# Mutating a nanobody against a Flavobacterium DUF4890 protein

The target is a DUF4890 domain-containing protein from Flavobacterium sp.: MKNSTLFIMVFLATVSTGFAQKATSDQQALALTEKMQTQIKFNDDTKAKVYAINLDFIVKTQQLRDSDAGKAQKFKSLKSYDDKRATELKKVLTPSEYKLFETFREENREEMKQRYKDRKNE

The starting binder is a 121-residue nanobody: QVQLVESGGGLVQAGGSLRLSCAASGFISSIHMAWWYRQAPGKEREWVAAIPWRLPVTWYADSVKGRFTISRDNAKNTVYLQMNSLKPEDTAVYYCNVFALNRGGVLGNYWGQGTQVTVSA

Structure prediction before any mutation:
């Protein structure tokens, strides 16, 4: 529970910082999708579907960050968007591809927690 | 609110061509992506082609690669589907779908009503 809260707070900040600097949401979604394709090795037909799912997530997450919603509502909404992204990916990825996605998703959560911890100690 | 109007469907012989248009109007602030889908009788809706609004890339289902071309005119908020070398199995209702922000700040996927394409042998 506490780790999930920290992850979501850091994920919101990191996604916005990394993506907002130079890239449109479309470019960010493409870059994320290409990174996932390198990690998971899905084909180009699947790539188009993954791109659409990632774009929906990125645009909604950016809109959430910029909204007037309170912290608790932002946490609830981000969790909902992340869960929906995983659900939609499960529909378009094979079982083995989805297992790889979940593996990288967990590693990404741990990386984001460590980055937040490192920034806080600076 | 956001309105999508498909046009260009009809009856065509196998080997023929049709060009579909989908014009988005109403309270649109920005379009992010557009798709064409199709649904044949008794089947689930299936994806056909996709185009991001601000990237020079296009994607196609394997069944239509080399025969269909998706394109866009950003100034007219319009997406097109050029369908060549049509086959009877392309017979379906074709739908456009856009992922867009309306002027009220609501982000969503908007669907047209569909246009019938019938390909006779």
């Amino acid at each position: 529970m506490k780790n999930s809260t920290l992850f979501i707070m850091v994920f919101l900040a990191t996604v916005s910082t990394g993506f907002a600097q130079k890239a449109t949401s479309d470019q960010q979604a493409l870059a994320l999708t290409e990174k996932m394709q390198t990690q998971i090795k899905f084909n180009d037909d699947t790539k188009a579907k993954v791109y659409a799912i990632n774009l929906d997530f990125i645009v909604k997450t950016q809109q959430l960050r910029d909204s007037d919603a309170g912290k608790a509502q932002k946490f609830k909404s981000l969790k909902s968007y992340d869960d929906k992204r995983a659900t939609e990916l499960k529909k378009v990825l094979t079982p083995s591809e989805y297992k790889l996605f979940e593996t990288f998703r967990e590693e990404n959560r741990e990386e984001m927690k460590q980055r937040y911890k490192d920034r806080k100690n600076e | 609110q956001v309105q999508l109007v498909e046009s260009g469907g009809g009856l065509v012989q196998a080997g023929g061509s049709l060009r579909l248009s989908c014009a988005a109007s109403g309270f649109i602030s920005s379009i992010h992506m557009a798709w064409w889908y199709r649904q044949a009788p008794g089947k689930e809706r299936e994806w056909v082609a996709a185009i991001p609004w601000r990237l020079p890339v296009t994607w196609y289902a394997d069944s239509v690669k080399g025969r269909f071309t998706i394109s866009r005119d950003n100034a007219k908020n319009t997406v097109y589907l050029q369908m060549n070398s049509l086959k009877p199995e392309d017979t379906a209702v074709y739908y456009c779908n856009v992922f867009a922000l309306n002027r009220g700040g609501v982000l969503g996927n908007y669907w047209g009503q569909g246009t019938q394409v019938t390909v006779s042998a």

The site lies on the target's helices. It combines nonpolar surface (L30, A48, Y51, A52, L55, V59) with acids such as D26, D56 and E88 and lysines such as K60 and K84. Numbering runs sequentially along each chain and follows no antibody scheme.

Every structure and effect described here is computed by prediction, and none is measured. Each round mutates the parent sequence, meaning the best design so far.

Round 1. P52→E + L55→H changes the binder's CDR2 loop, where P52 rests on target Y51 and L55 lies against target D26, L30 and Y51. With both present, the binder's hold is predicted to loosen sharply, so the pair is dropped. The variant cannot be placed reliably. Polar groups may suit this nonpolar patch poorly, but neither mutation can be blamed alone.

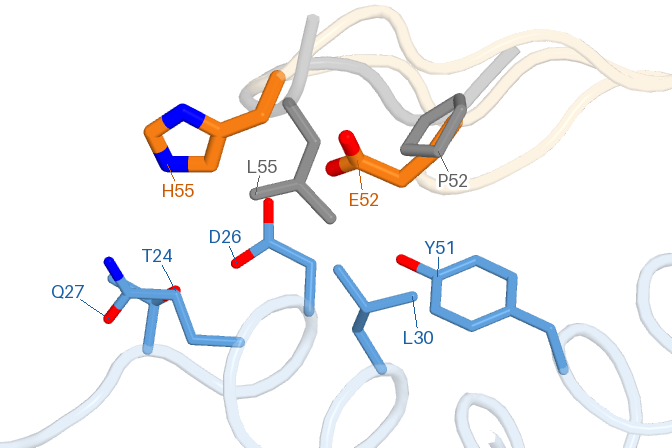
P52→E + L55→H near target D26, L30 and Y51, with old side chains gray, new ones orange and target residues blue. Only one of the repeated predictions is pictured each time, with dashes for its possible hydrogen bonds; some don't hold up in repeat predictions, and the text doesn't count them.

Round 2. W53→K replaces a CDR2 tryptophan that only grazes target D26. If we introduce it, we see much looser predicted binding, and the parent sequence stands. No dependable binding geometry emerges. So light a contact does not explain the loss, though the tryptophan may help shape its loop.

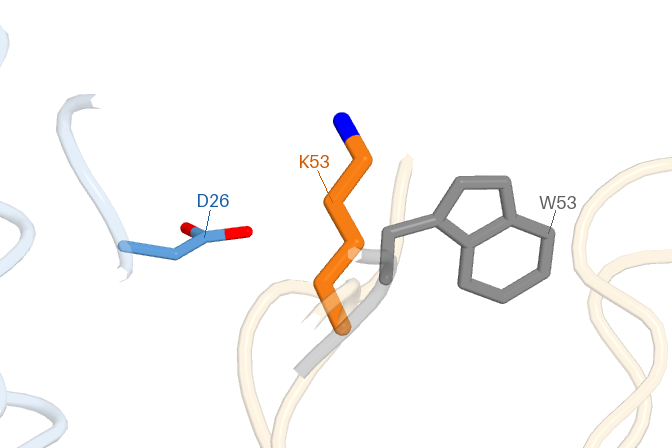
W53→K beside target D26.

Round 3. M33→K + W59→M alters a CDR1 methionine touching target Y51, A52 and L55, and a CDR2 tryptophan covering target L30, A48 and Y51. Engineered into the parent sequence, the pair greatly loosens modelled binding and is discarded. The binder's placement becomes uncertain. Burying a charge or losing a broad aromatic face could each be responsible.

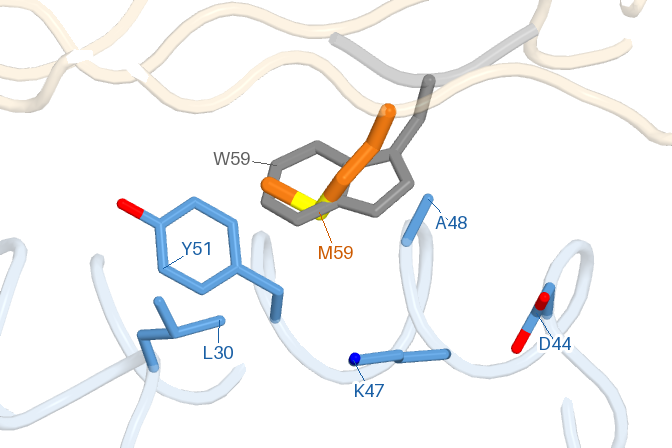
W59→M among target L30, A48 and Y51.

Round 4. L55→G + G105→D removes the leucine side chain lying against target D26, L30 and Y51, and replaces a CDR3 glycine whose backbone hydrogen-bonds to target Q63. The predicted complex is far looser than with the parent sequence, so neither is kept. With no trustworthy structure, lost nonpolar contact and a constrained CDR3 backbone both remain plausible causes.

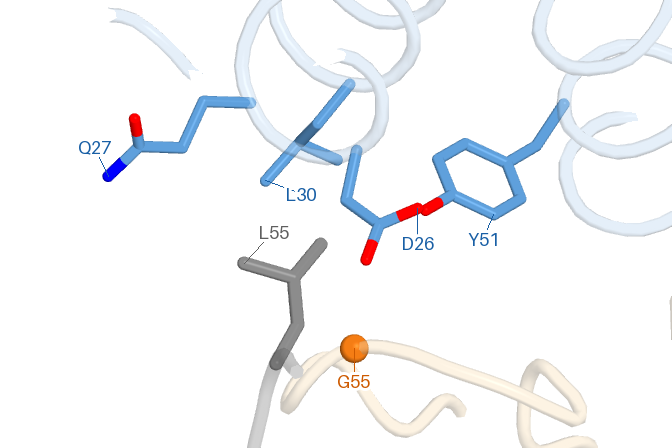
L55→G near target D26, Q27, L30 and Y51.

Round 5. M33→V shortens the side chain that meets target Y51, A52 and L55. Applied to this binder, it is predicted to benefit binding, and it enters the parent sequence. Valine keeps the Y51 contact, while binder L107 gains contact with target D56 and binder W47 leaves target A48. A compact nonpolar residue may let the surfaces settle together better.

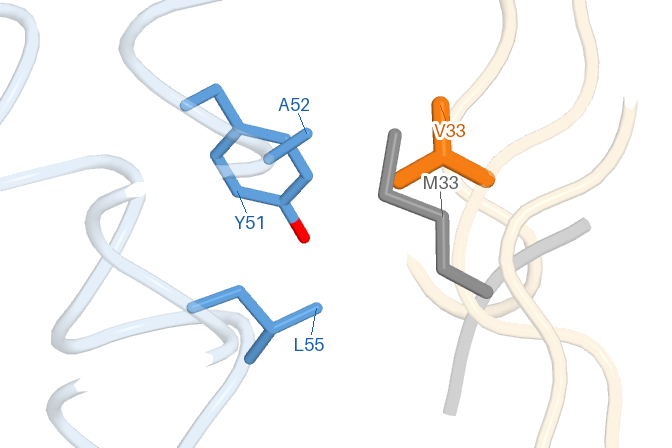
M33→V facing target Y51, A52 and L55.

Round 6. L55→D puts an acid where the binder's leucine touches target D26, Q27, L30 and Y51. Carrying it, the nanobody is expected to bind far more weakly, so leucine stays. No reliable arrangement is found. Aspartate probably both sacrifices nonpolar contact and repels target D26, and this single change shows that the position matters by itself.

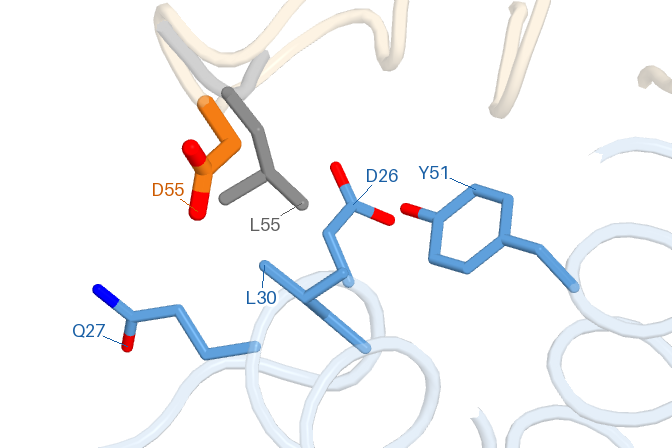
L55→D near target D26, Q27, L30 and Y51.

Round 7. F99→R + L107→F changes CDR3, where F99 now only brushes target A52 and D56, and L107 leans on that same aspartate. Provided both are present, the modelled hold tightens, and they are carried forward. R99 forms a salt bridge with target D56, and F107 spreads over target D56, V59 and K60. Charge pairing, the larger ring or both could supply the gain.

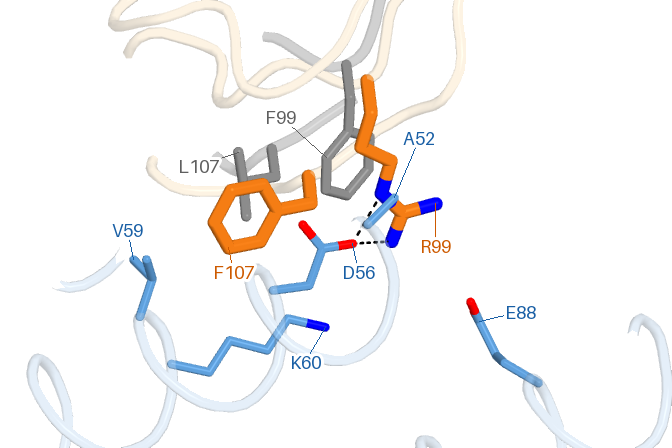
F99→R + L107→F with target A52, D56, V59, K60 and E88.

Round 8. T58→A + L101→R replaces a CDR2 threonine with no lasting target contact and a CDR3 leucine that skims target Q63. Introducing them gives tighter predicted binding, and both join the parent sequence. A58 makes no consistent contact, while R101 pairs with target D56 despite lying near the positive target K60. Binder H32 also reaches D56, but R99 loses its bridge there, and binder W35 and W59 lose contact with target A52 and Y51, respectively. The new charge pair may help, though neither mutation is tested alone.

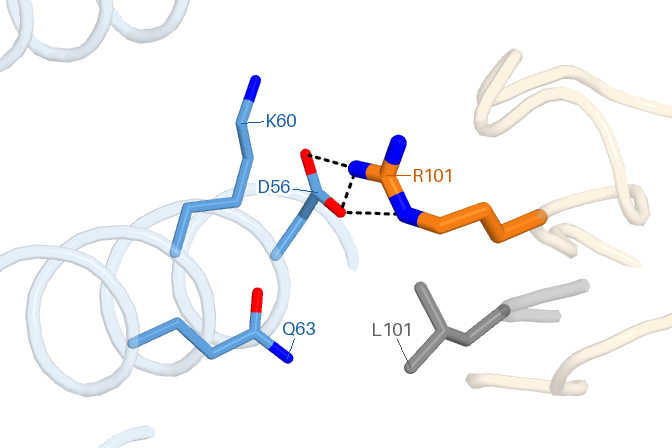
L101→R with target D56, K60 and Q63.

Round 9. R54→F + F107→W replaces a CDR2 arginine salt-bridged to target D26 and a phenylalanine now touching target A52 and D56. Built into the parent sequence, the pair loosens computed binding and is set aside. F54 still touches target D26 but cannot pair with its charge, and W107 meets target D56 and V59. Among other shifts, binder R99 trades a bridge to target E88 for one to D56. The cost may come from the lost D26 bridge or from accommodating a bulkier ring.

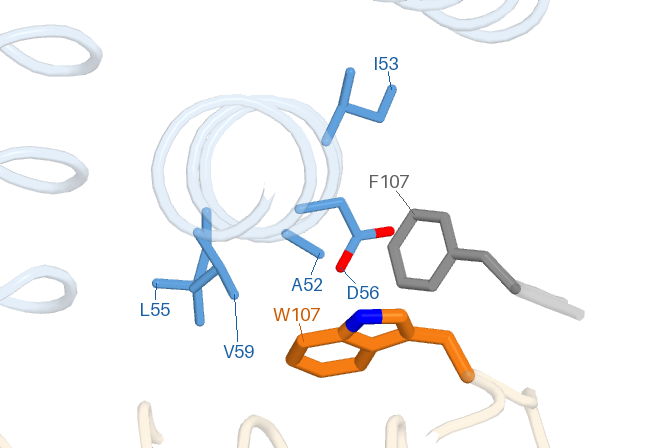
F107→W near target A52, D56 and V59.

Round 10. V106→E + G108→E adds acids at two CDR3 positions that have no regular contact with the target. The resulting complex is predicted to be tighter, and this becomes the parent sequence. E106 bridges target K60 and K84, while E108 finds no stable partner. Binder H32 gains a hydrogen bond to target D56, binder W35 and W59 recover their lost contacts, and binder R101 leaves target D56 and K60. Pairing with the lysines is the likeliest explanation, although E108 could contribute indirectly.

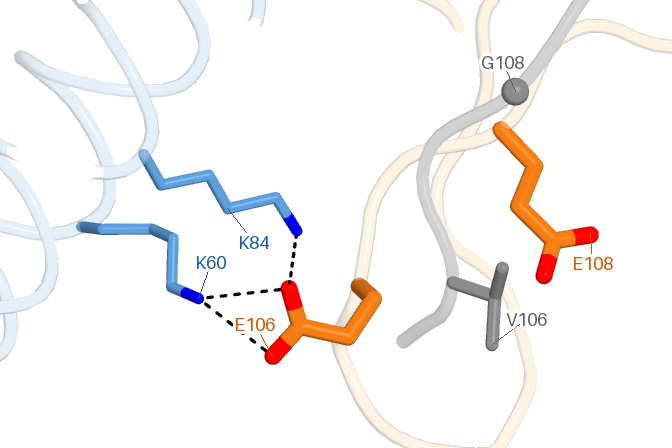
V106→E + G108→E with target K60 and K84.

Round 11. L55→F enlarges the binder residue that sits against target D26, Q27, L30 and Y51. The mutation is predicted to be detrimental to binding and is not kept. Phenylalanine retains the other contacts but loses target Y51. Being nonpolar is apparently not enough here, and leucine's branched shape probably fits better than a flat ring.

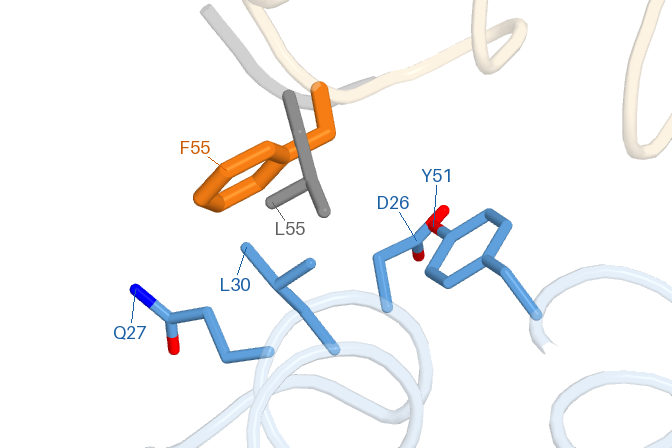
L55→F near target D26, Q27, L30 and Y51.

Round 12. E106→R reverses the charge that pairs with target K60 and K84. Carrying it, the nanobody is modelled as a weaker binder, so glutamate remains. Arginine finds no persistent contact, and binder R101 loses a hydrogen bond to target Q63. This single change supports the idea that the lysines favor an acidic partner.

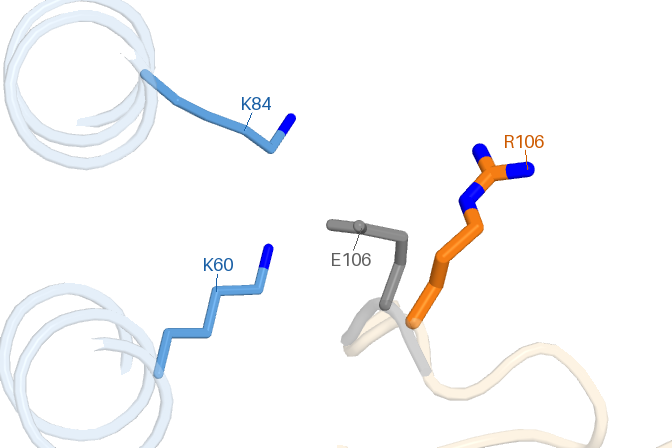
E106→R with target K60 and K84.

Round 13. R99→L + E106→V neutralizes an arginine now bridging target D56 and E88 and the glutamate bridging target K60 and K84. With both in place, the hold is expected to loosen greatly, and the parent sequence is unchanged. L99 touches target A52, V106 has no steady partner, and binder H32 loses its hydrogen bond to target D56. Removing both sets of salt bridges probably explains why the loss exceeds that in round 12.

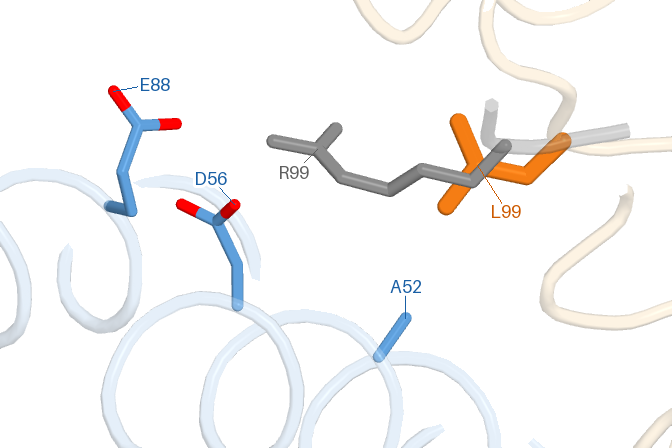
R99→L with target A52, D56 and E88.

Round 14. W35→K + W59→Q replaces two binder tryptophans, the first covering target A48, K49 and A52, the second target L30, K47, A48 and Y51. If we make both changes, predicted binding is far looser, so the tryptophans stay. The variant has no convincing docked position. Flexible polar chains are probably poor substitutes for broad rings here, though the two effects cannot be separated.

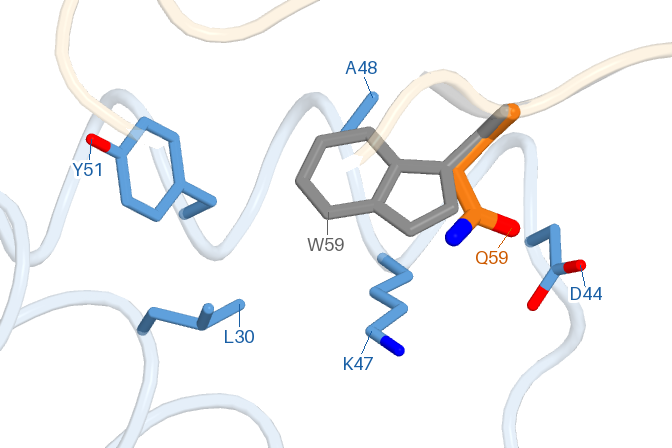
W59→Q near target L30, K47, A48 and Y51, with the variant laid onto the earlier design's pose.

Round 15. L55→F + R101→S changes the leucine against target D26, Q27, L30 and Y51, along with the arginine hydrogen-bonded to target Q63. Engineered into the parent sequence, the pair loosens modelled binding and is dropped. F55 again misses target Y51 and S101 holds no regular contact, although the backbone of binder G105 gains a hydrogen bond to target K60. Since L55→F is unfavorable alone, the serine's part is unclear.

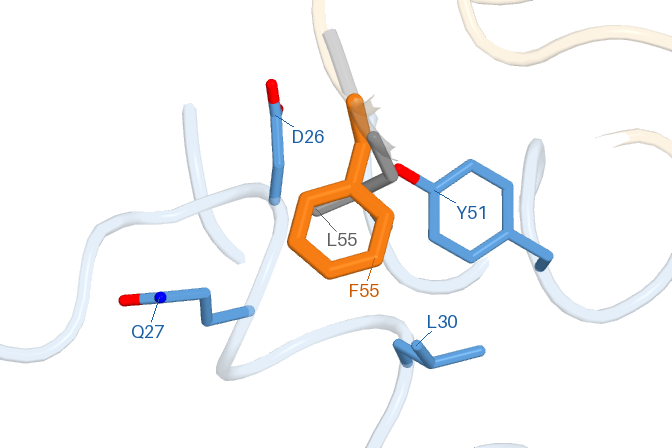
L55→F beside target D26, Q27, L30 and Y51.

The best design comes from round 10 and is predicted to bind far better than the start. It carries M33→V + T58→A + F99→R + L101→R + V106→E + L107→F + G108→E.

Its sequence is: QVQLVESGGGLVQAGGSLRLSCAASGFISSIHVAWWYRQAPGKEREWVAAIPWRLPVAWYADSVKGRFTISRDNAKNTVYLQMNSLKPEDTAVYYCNVRARNRGGEFENYWGQGTQVTVSA

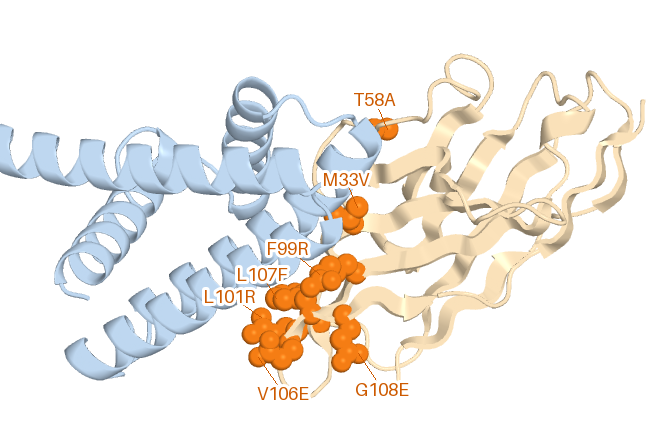
The whole final complex, with the target pale blue, the binder pale orange and side chains that differ from the start as orange spheres.

The predictions favor a binder that covers target L30, A48, Y51 and A52 with well-fitted nonpolar side chains. On the binder, that means a compact valine at 33, leucine at 55, proline at 52 and tryptophans at 35 and 59, although the last three are changed only in pairs. Binder W53 also appears worth keeping, despite its light contact.

They also favor matched charges in CDR3: arginine at 99 facing target D56 and E88, and glutamate at 106 facing target K60 and K84. In support, binder H32 and F107 meet target D56, binder R101 hydrogen-bonds to target Q63, and binder R54 lies against target D26. The changes to avoid, by these predictions, are putting charged or polar residues on the nonpolar patch, placing an acid or a ring at binder position 55, and removing or reversing the CDR3 charge pairs.